The starting design was a nanobody set against the strands of a PqqD family protein from Treponema pedis, with CDR3 reaching toward the neighbouring helices.

Target sequence: MNLKEYVLFRFEEKLNETCLIFDLKNYKCYTVGKDEYIILKGIQDNQPMKYLASMLKHSYENYTQSEIEHKIKTFIDELVNLDLIEV

Starting nanobody: QVQLVESGGGLVQAGASLRLSCAASGSLSISDAAMLGWYRQAPGKQRELVAAILIGLGRTNYADSVKGRFTISRDRAKNMVYLQMNSLKPEDTAVYYCNFIRAGRLSSEESWGQGTQVTVSS

Backbone model:
């Protein structure tokens, strides 16, 4: 899976750890949090789902690996619905 | 409620210049926008992007048909967005709309003005 070529994102540590996502095809902009930024960066770096879930464990301490992977898949489905990613 | 008001349109001859202004008021500040833009819509056509300031990226984008002729700018103190239009052509005839984009959690909130007519005669 790959982010669409018209999608850019930028993490703003100084802005309460907010990530901005830009859609340069439709001229839309979105915010997501630090966990979603980690997922986006991992997708850009071609990291496997298992690695992404391990990176999020401290945010989801009471969740299993499988539950965290499901949250990641749910976020990816949201990106598909917004036409921001190709799976 | 967000209010954007465009002004500065009119009837001009080909080759002339116009400067469009967009005043933002109410709860909307251009300092809070992720993107600022101008769009236009000619009769029977789809609304198209003319120019945009991508604030988070530090970039300005233009439609190919207006590159080198049009310039988007902003004045944060006056809460204004501008479109300087030079070397106008009959093909530039359209209603011009100011647009603000505020970014939310997986949502993109758009604010639009009511538009200003630009008519360029040959």
């Amino acid at each position: 899976m790959n982010l669409k070529e018209y999608v850019l994102f930028r993490f703003e540590e100084k802005l309460n750890e907010t990530c901005l996502i830009f859609d340069l095809k439709n001229y839309k902009c979105y915010t997501v949090g630090k966990d979603e930024y980690i997922i986006l960066k991992g997708i850009q770096d071609n990291q496997p789902m298992k690695y992404l879930a391990s990176m999020l464990k401290h945010s989801y301490e009471n969740y299993t690996q499988s539950e965290i992977e499901h949250k990641i898949k749910t976020f990816i489905d949201e990106l598909v619905n917004l036409d921001l990613i190709e799976v | 409620q967000v209010q954007l008001v465009e002004s500065g349109g009119g009837l001009v001859q080909a080759g002339a210049s116009l400067r469009l202004s967009c005043a933002a008021s109410g709860s909307l500040s251009i300092s809070d926008a992720a993107m600022l833009g101008w769009y236009r819509q000619a009769p029977g056509k789809q609304r198209e992007l003319v120019a945009a300031i991508l604030i988070g990226l530090g970039r300005t984008n233009y439609a190919d048909s207006v590159k080198g002729r049009f310039t988007i700018s902003r004045d944060r103190a006056k809460n204004m967005v501008y479109l300087q239009m030079n070397s106008l052509k009959p093909e530039d005839t359209a209603v011009y709309y100011c647009n603000f984009i505020r970014a939310g959690r997986l949502s993109s909130e758009e604010s639009w003005g009511q538009g200003t007519q630009v008519t360029v005669s040959s």

Numbering is sequential along each chain, not an antibody scheme. The binder's Met35, Leu49, Ala52, Leu54 and Asn61 surrounded target Tyr27, while its Leu57 rested on target Leu8 and Phe22. In CDR3, Gly104 and Leu106 paired backbone to backbone with target Thr31, and Arg105 formed a salt bridge with target Glu36. All the structures and binding effects described here were computed, not measured.

## Candidate 1: positions 57 and 59

Mutating Leu57 to Gly and Arg59 to Gln in CDR2 gave a predicted loss against the starting design. Gln59 found a hydrogen bond to target Arg10, but glycine gave up target Leu8 and Phe22, and the packing around target Tyr27 rearranged. One polar contact probably could not repay the lost hydrophobic burial.

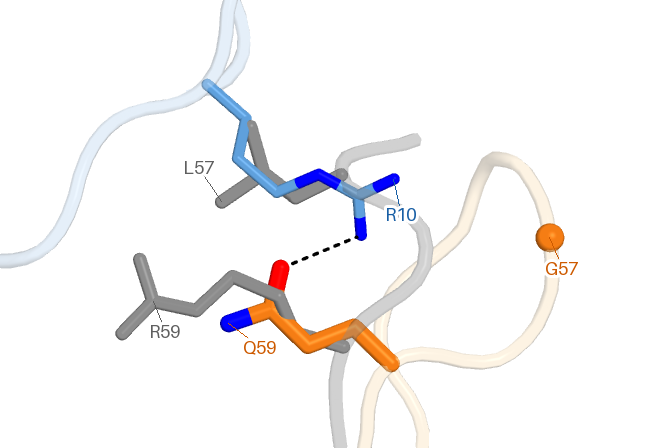
Leu57 to Gly and Arg59 to Gln near target Arg10, with the old binder overlaid on the new pose, old side chains gray, new ones orange and target residues blue. Throughout, dashed lines are the polar contacts of just the one model drawn; the discussion ignores those that don't recur across predictions.

## Candidate 2: positions 56 and 104

Gly56 to Ala in CDR2 and Gly104 to Arg in CDR3 brought a predicted gain, making this the running best. Ala56 lost a backbone hydrogen bond to target Arg10, and Arg104 simply kept glycine's bonds to target Thr31. The contacts did not explain the gain, though replacing glycines may have stiffened the loops.

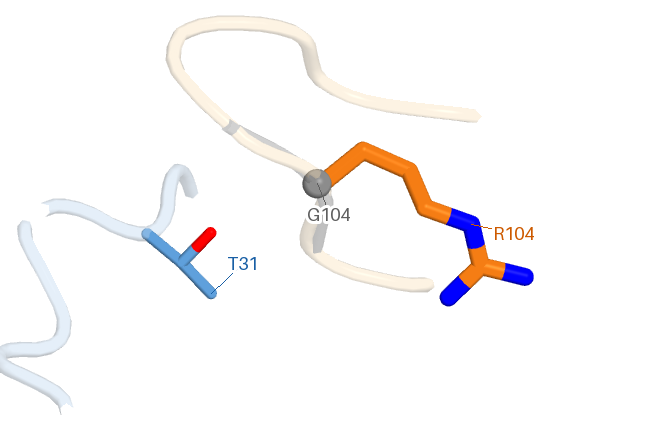
Gly104 to Arg beside target Thr31.

## Candidate 3: positions 52 and 106

A large predicted loss followed Ala52 to Tyr and Leu106 to Ile. Tyr52 only grazed target Tyr27, which also lost its contacts with binder Leu54 and Asn61. Ile106 surrendered the backbone pairing with target Thr31 and the close packing against target Val32, Glu78 and Leu82. Either tyrosine's bulk or isoleucine's branching near the backbone could have spoiled the fit.

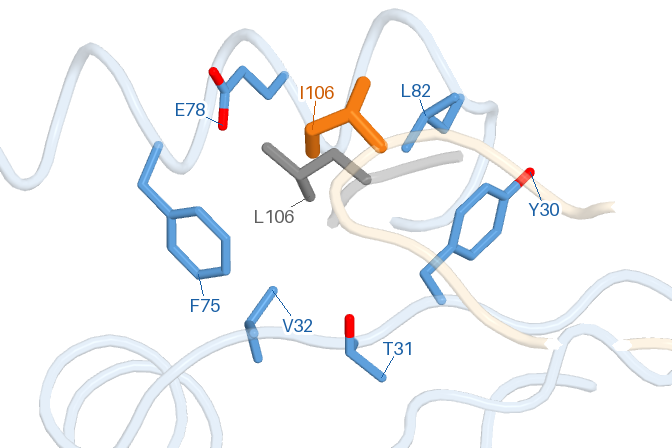
Leu106 to Ile among target Thr31, Val32, Glu78 and Leu82.

## Candidate 4: positions 57 and 107

Leu57 to Gly with Ser107 to Arg produced a predicted loss. Glycine could not reproduce leucine's packing against target Arg10 and Phe22, and several CDR2 contacts with target Tyr27 disappeared. Arg107 in CDR3, like serine, merely brushed target Cys29 and Tyr30, so the disturbance in CDR2 seemed the likelier cause.

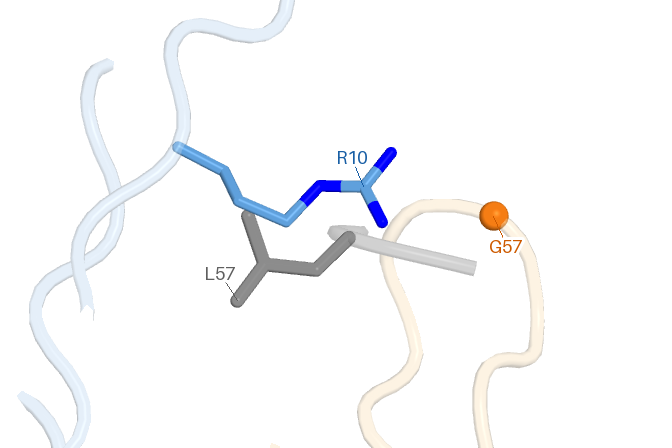
Leu57 to Gly near target Arg10, with the old binder overlaid on the new pose.

## Candidate 5: positions 103 and 104

Changing Ala103 to Pro and Arg104 to Lys led to a predicted loss. Proline kept alanine's contacts with target Cys29 and Tyr30 and added Leu20 and Thr31, while lysine preserved the backbone bonds. Those contacts offered no explanation, but the proline ring might have strained CDR3.

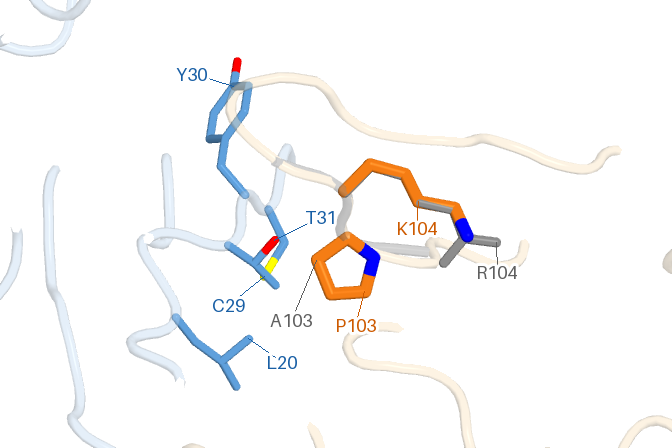
Ala103 to Pro and Arg104 to Lys against target Leu20, Cys29, Tyr30 and Thr31.

## Candidate 6: positions 54 and 105

Leu54 to Ile and Arg105 to Tyr yielded a predicted gain, and both were carried forward. Ile54 reached target Phe22 as well as Tyr27. Tyr105 replaced the salt bridge to target Glu36 with a hydrogen bond and lay against target Val32, although binder Leu106 lost target Leu82. Tyrosine's ring and hydroxyl plausibly suited this partly nonpolar, partly acidic patch, but either mutation could have supplied the gain.

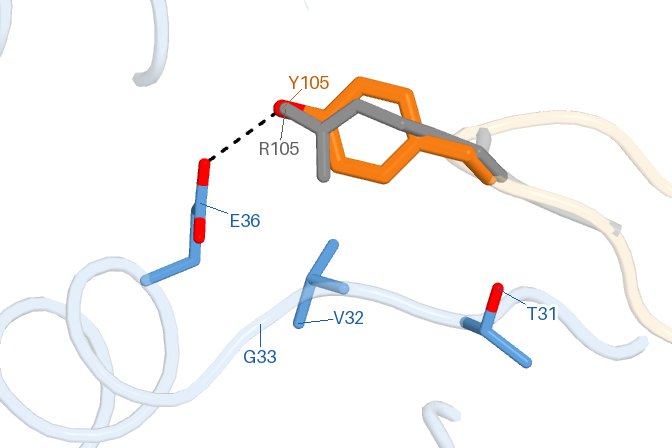
Arg105 to Tyr beside target Thr31, Val32, Gly33 and Glu36.

## Candidate 7: positions 103 and 107

With Ala103 to Val and Ser107 to Tyr, the predicted loss was large. Valine added a contact with target Thr31, and tyrosine remained as peripheral as serine. No lost contact accounted for the result; perhaps a branched side chain sat awkwardly so near the target strand.

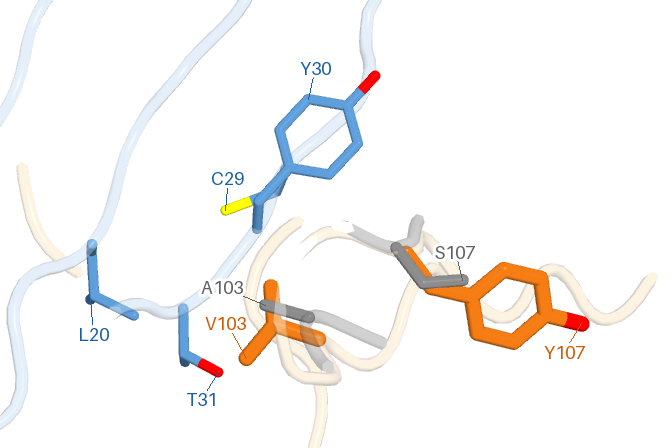
Ala103 to Val and Ser107 to Tyr near target Leu20, Cys29, Tyr30 and Thr31.

## Candidate 8: positions 52 and 102

Ala52 to Met and Arg102 to Ser left predicted binding essentially unchanged, and neither was kept. Methionine leaned on target Tyr27 as alanine had, and binder position 102 only skimmed target Cys29 with either residue. Binder Met35 lost target Lys28, but the interface apparently had room for a flexible side chain at 52.

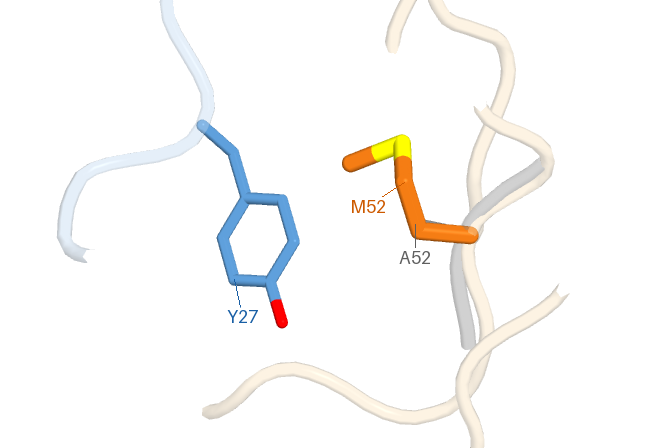
Ala52 to Met beside target Tyr27.

## Candidate 9: positions 35 and 101

Met35 to Ile in CDR1, together with Ile101 to Val in CDR3, gave a predicted gain and became the running best. Ile35 retained target Tyr27 and Lys28 but released Phe22. Val101, like isoleucine, hardly met target Tyr27 through Cys29. No new contact explained the gain, though more compact side chains may have seated better against the strand.

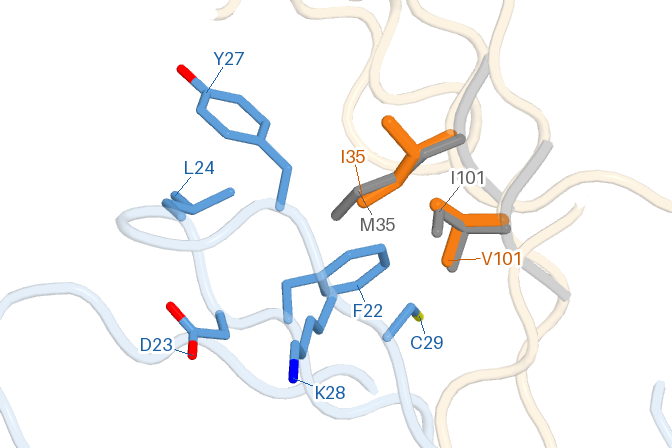
Met35 to Ile and Ile101 to Val facing target Phe22, Tyr27, Lys28 and Cys29.

## Candidate 10: positions 101 and 104

Val101 to Arg and Arg104 to Tyr incurred a large predicted loss. Unlike valine, Arg101 pressed against target Tyr27 and Lys28 and hydrogen-bonded to the former's backbone. Tyr104 kept the bonds to target Thr31, while binder Leu57 lost target Leu24. Placing a bulky positive group beside a lysine may have outweighed the new contacts.

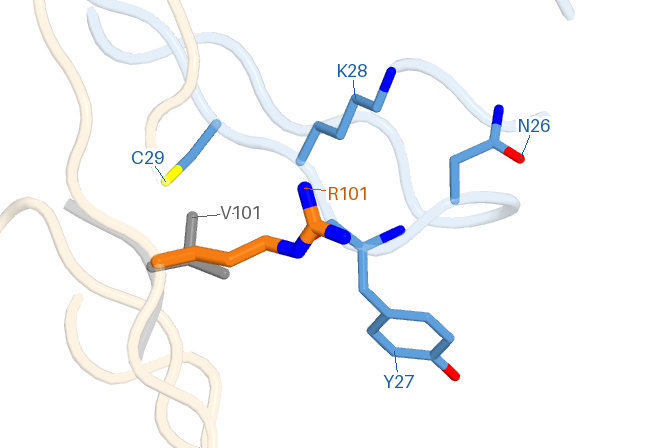
Val101 to Arg near target Asn26, Tyr27, Lys28 and Cys29.

## Candidate 11: positions 57 and 105

The mutations Leu57 to Thr and Tyr105 to Phe caused a large predicted loss. Threonine, shorter and more polar, no longer covered target Phe22 and Leu24. Phe105 still lay on target Val32 but lacked the hydroxyl that had bonded to target Glu36. Each removed an interaction, so both may have contributed.

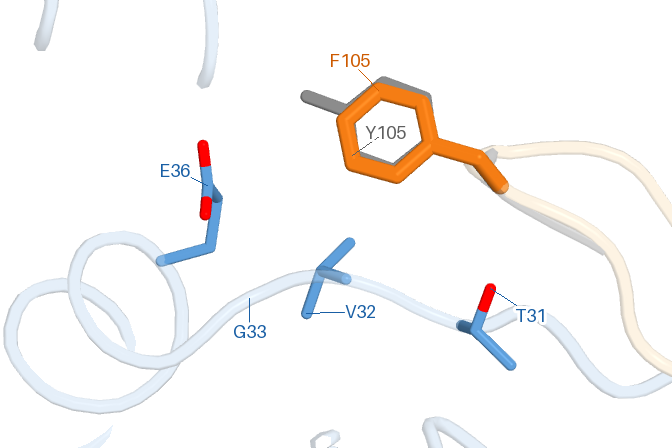
Tyr105 to Phe beside target Thr31, Val32, Gly33 and Glu36.

## Candidate 12: positions 103 and 106

Combining Ala103 to Tyr with Leu106 to Met resulted in a large predicted loss. Tyr103 exchanged target Tyr30 for Leu20 and Thr31, and Met106 added target Phe75. However, binder Arg104 lost one hydrogen bond to target Thr31, and binder Ser108 lost its bond to the backbone of target Cys29, suggesting that CDR3 had been pushed out of place.

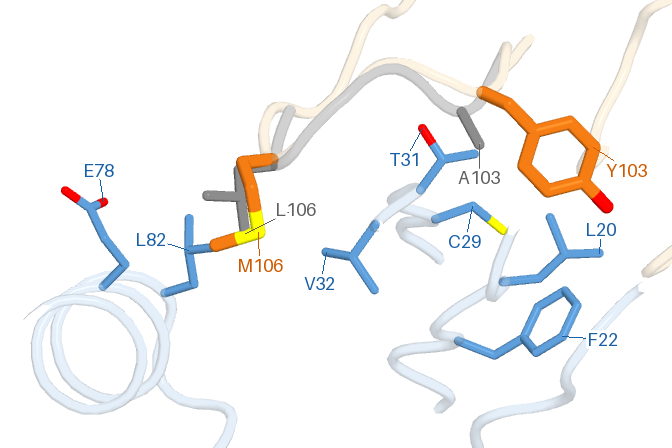
Ala103 to Tyr and Leu106 to Met among target Leu20, Cys29, Thr31, Val32 and Glu78.

## Candidate 13: positions 101 and 103

For Val101 to Leu and Ala103 to Ile, the prediction was a large loss. Leu101 gained packing against target Lys28, and Ile103 against target Thr31. Meanwhile binder Ser108 lost both target Lys28 and its hydrogen bond to target Cys29. The extra bulk seemed to win contacts at a neighbour's expense.

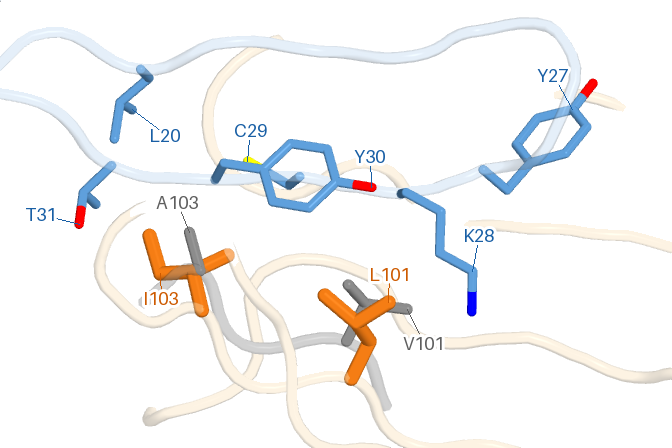
Val101 to Leu and Ala103 to Ile along target Tyr27 through Thr31.

## Candidate 14: positions 61 and 106

Asn61 to Phe in CDR2 and Leu106 to Phe in CDR3 came out as a large predicted loss. Phe61 still touched target Tyr27 but could not hydrogen-bond to it. Phe106 added target Phe75, while binder Tyr105 lost its bond to target Glu36. Added aromatic surface probably made a poor substitute for these polar interactions.

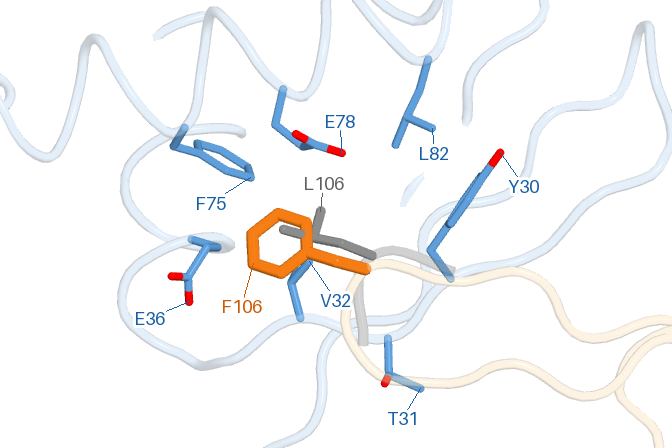
Leu106 to Phe among target Val32, Glu36, Phe75, Glu78 and Leu82.

## Candidate 15: positions 57 and 104

Leu57 to Tyr and Arg104 to Thr registered a predicted loss. Tyr57 kept target Phe22 but traded Leu24 for Leu8, and Thr104 maintained the backbone bonds to target Thr31. These modest changes left the cause unclear: the ring may have fitted less well, or arginine may have suited the loop better.

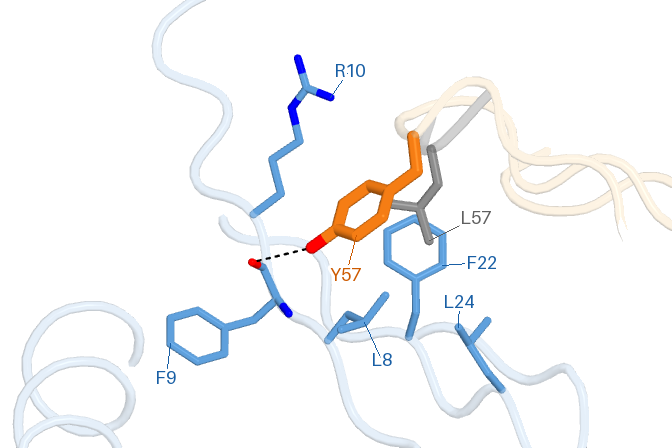
Leu57 to Tyr near target Leu8, Phe22 and Leu24.

## Candidate 16: positions 54 and 56

Ile54 to Leu and Ala56 to Glu made no appreciable predicted difference, so the running best stood. Leu54 held target Phe22 and Leu24 and added Tyr27. Glu56 kept the backbone bond to target Arg10, which alanine had by then regained, and met target Leu20, but it also approached target Glu12. Charge repulsion may have cancelled the added packing.

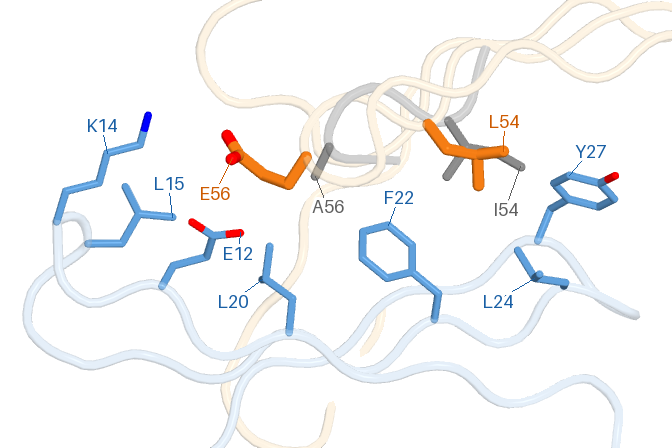
Ile54 to Leu and Ala56 to Glu near target Glu12, Leu20, Phe22, Leu24 and Tyr27.

## The final design

Candidate 9 was the overall best, with a confidently modelled interface and a large predicted gain over the start. It carried Met35 to Ile, Leu54 to Ile, Gly56 to Ala, Ile101 to Val, Gly104 to Arg and Arg105 to Tyr.

Final nanobody: QVQLVESGGGLVQAGASLRLSCAASGSLSISDAAILGWYRQAPGKQRELVAAIIIALGRTNYADSVKGRFTISRDRAKNMVYLQMNSLKPEDTAVYYCNFVRARYLSSEESWGQGTQVTVSS

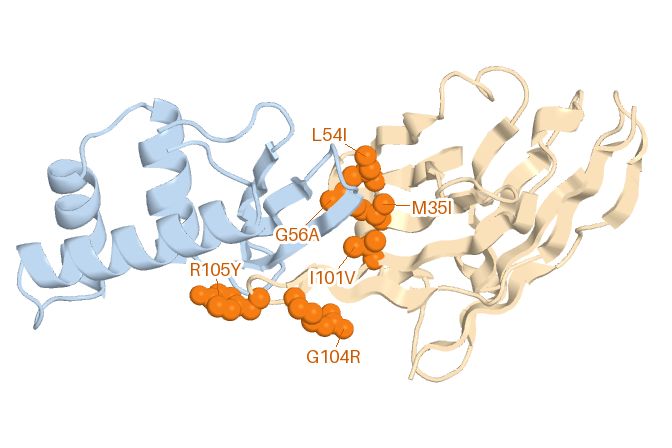
The final complex, with the target pale blue, the binder pale orange and side chains that differ from the start as orange spheres.

## What the target wanted

Mutations always came in pairs, so preferences at single positions remained inferences. The predictions favored aliphatic side chains over target Phe22, Leu24 and Tyr27: binder Ile35, isoleucine or leucine at 54, and Leu57, whose every replacement accompanied a loss. Binder Asn61 supplied a polar partner for target Tyr27.

In CDR3, they favored hydrogen bonding along the target strand, from the backbone of binder residues 104 to 106 to target Thr31, and from binder Ser108 to target Cys29. The preferred binder side chains were a compact valine at 101, alanine at 103, arginine at 104, leucine at 106, and a tyrosine at 105 able to meet both target Val32 and Glu36.

The changes to avoid were enlarging binder positions 101 or 103, reshaping its Leu57 or Leu106, and removing the polar groups at 61 and 105. Larger side chains often touched more of this target while predicted binding fell.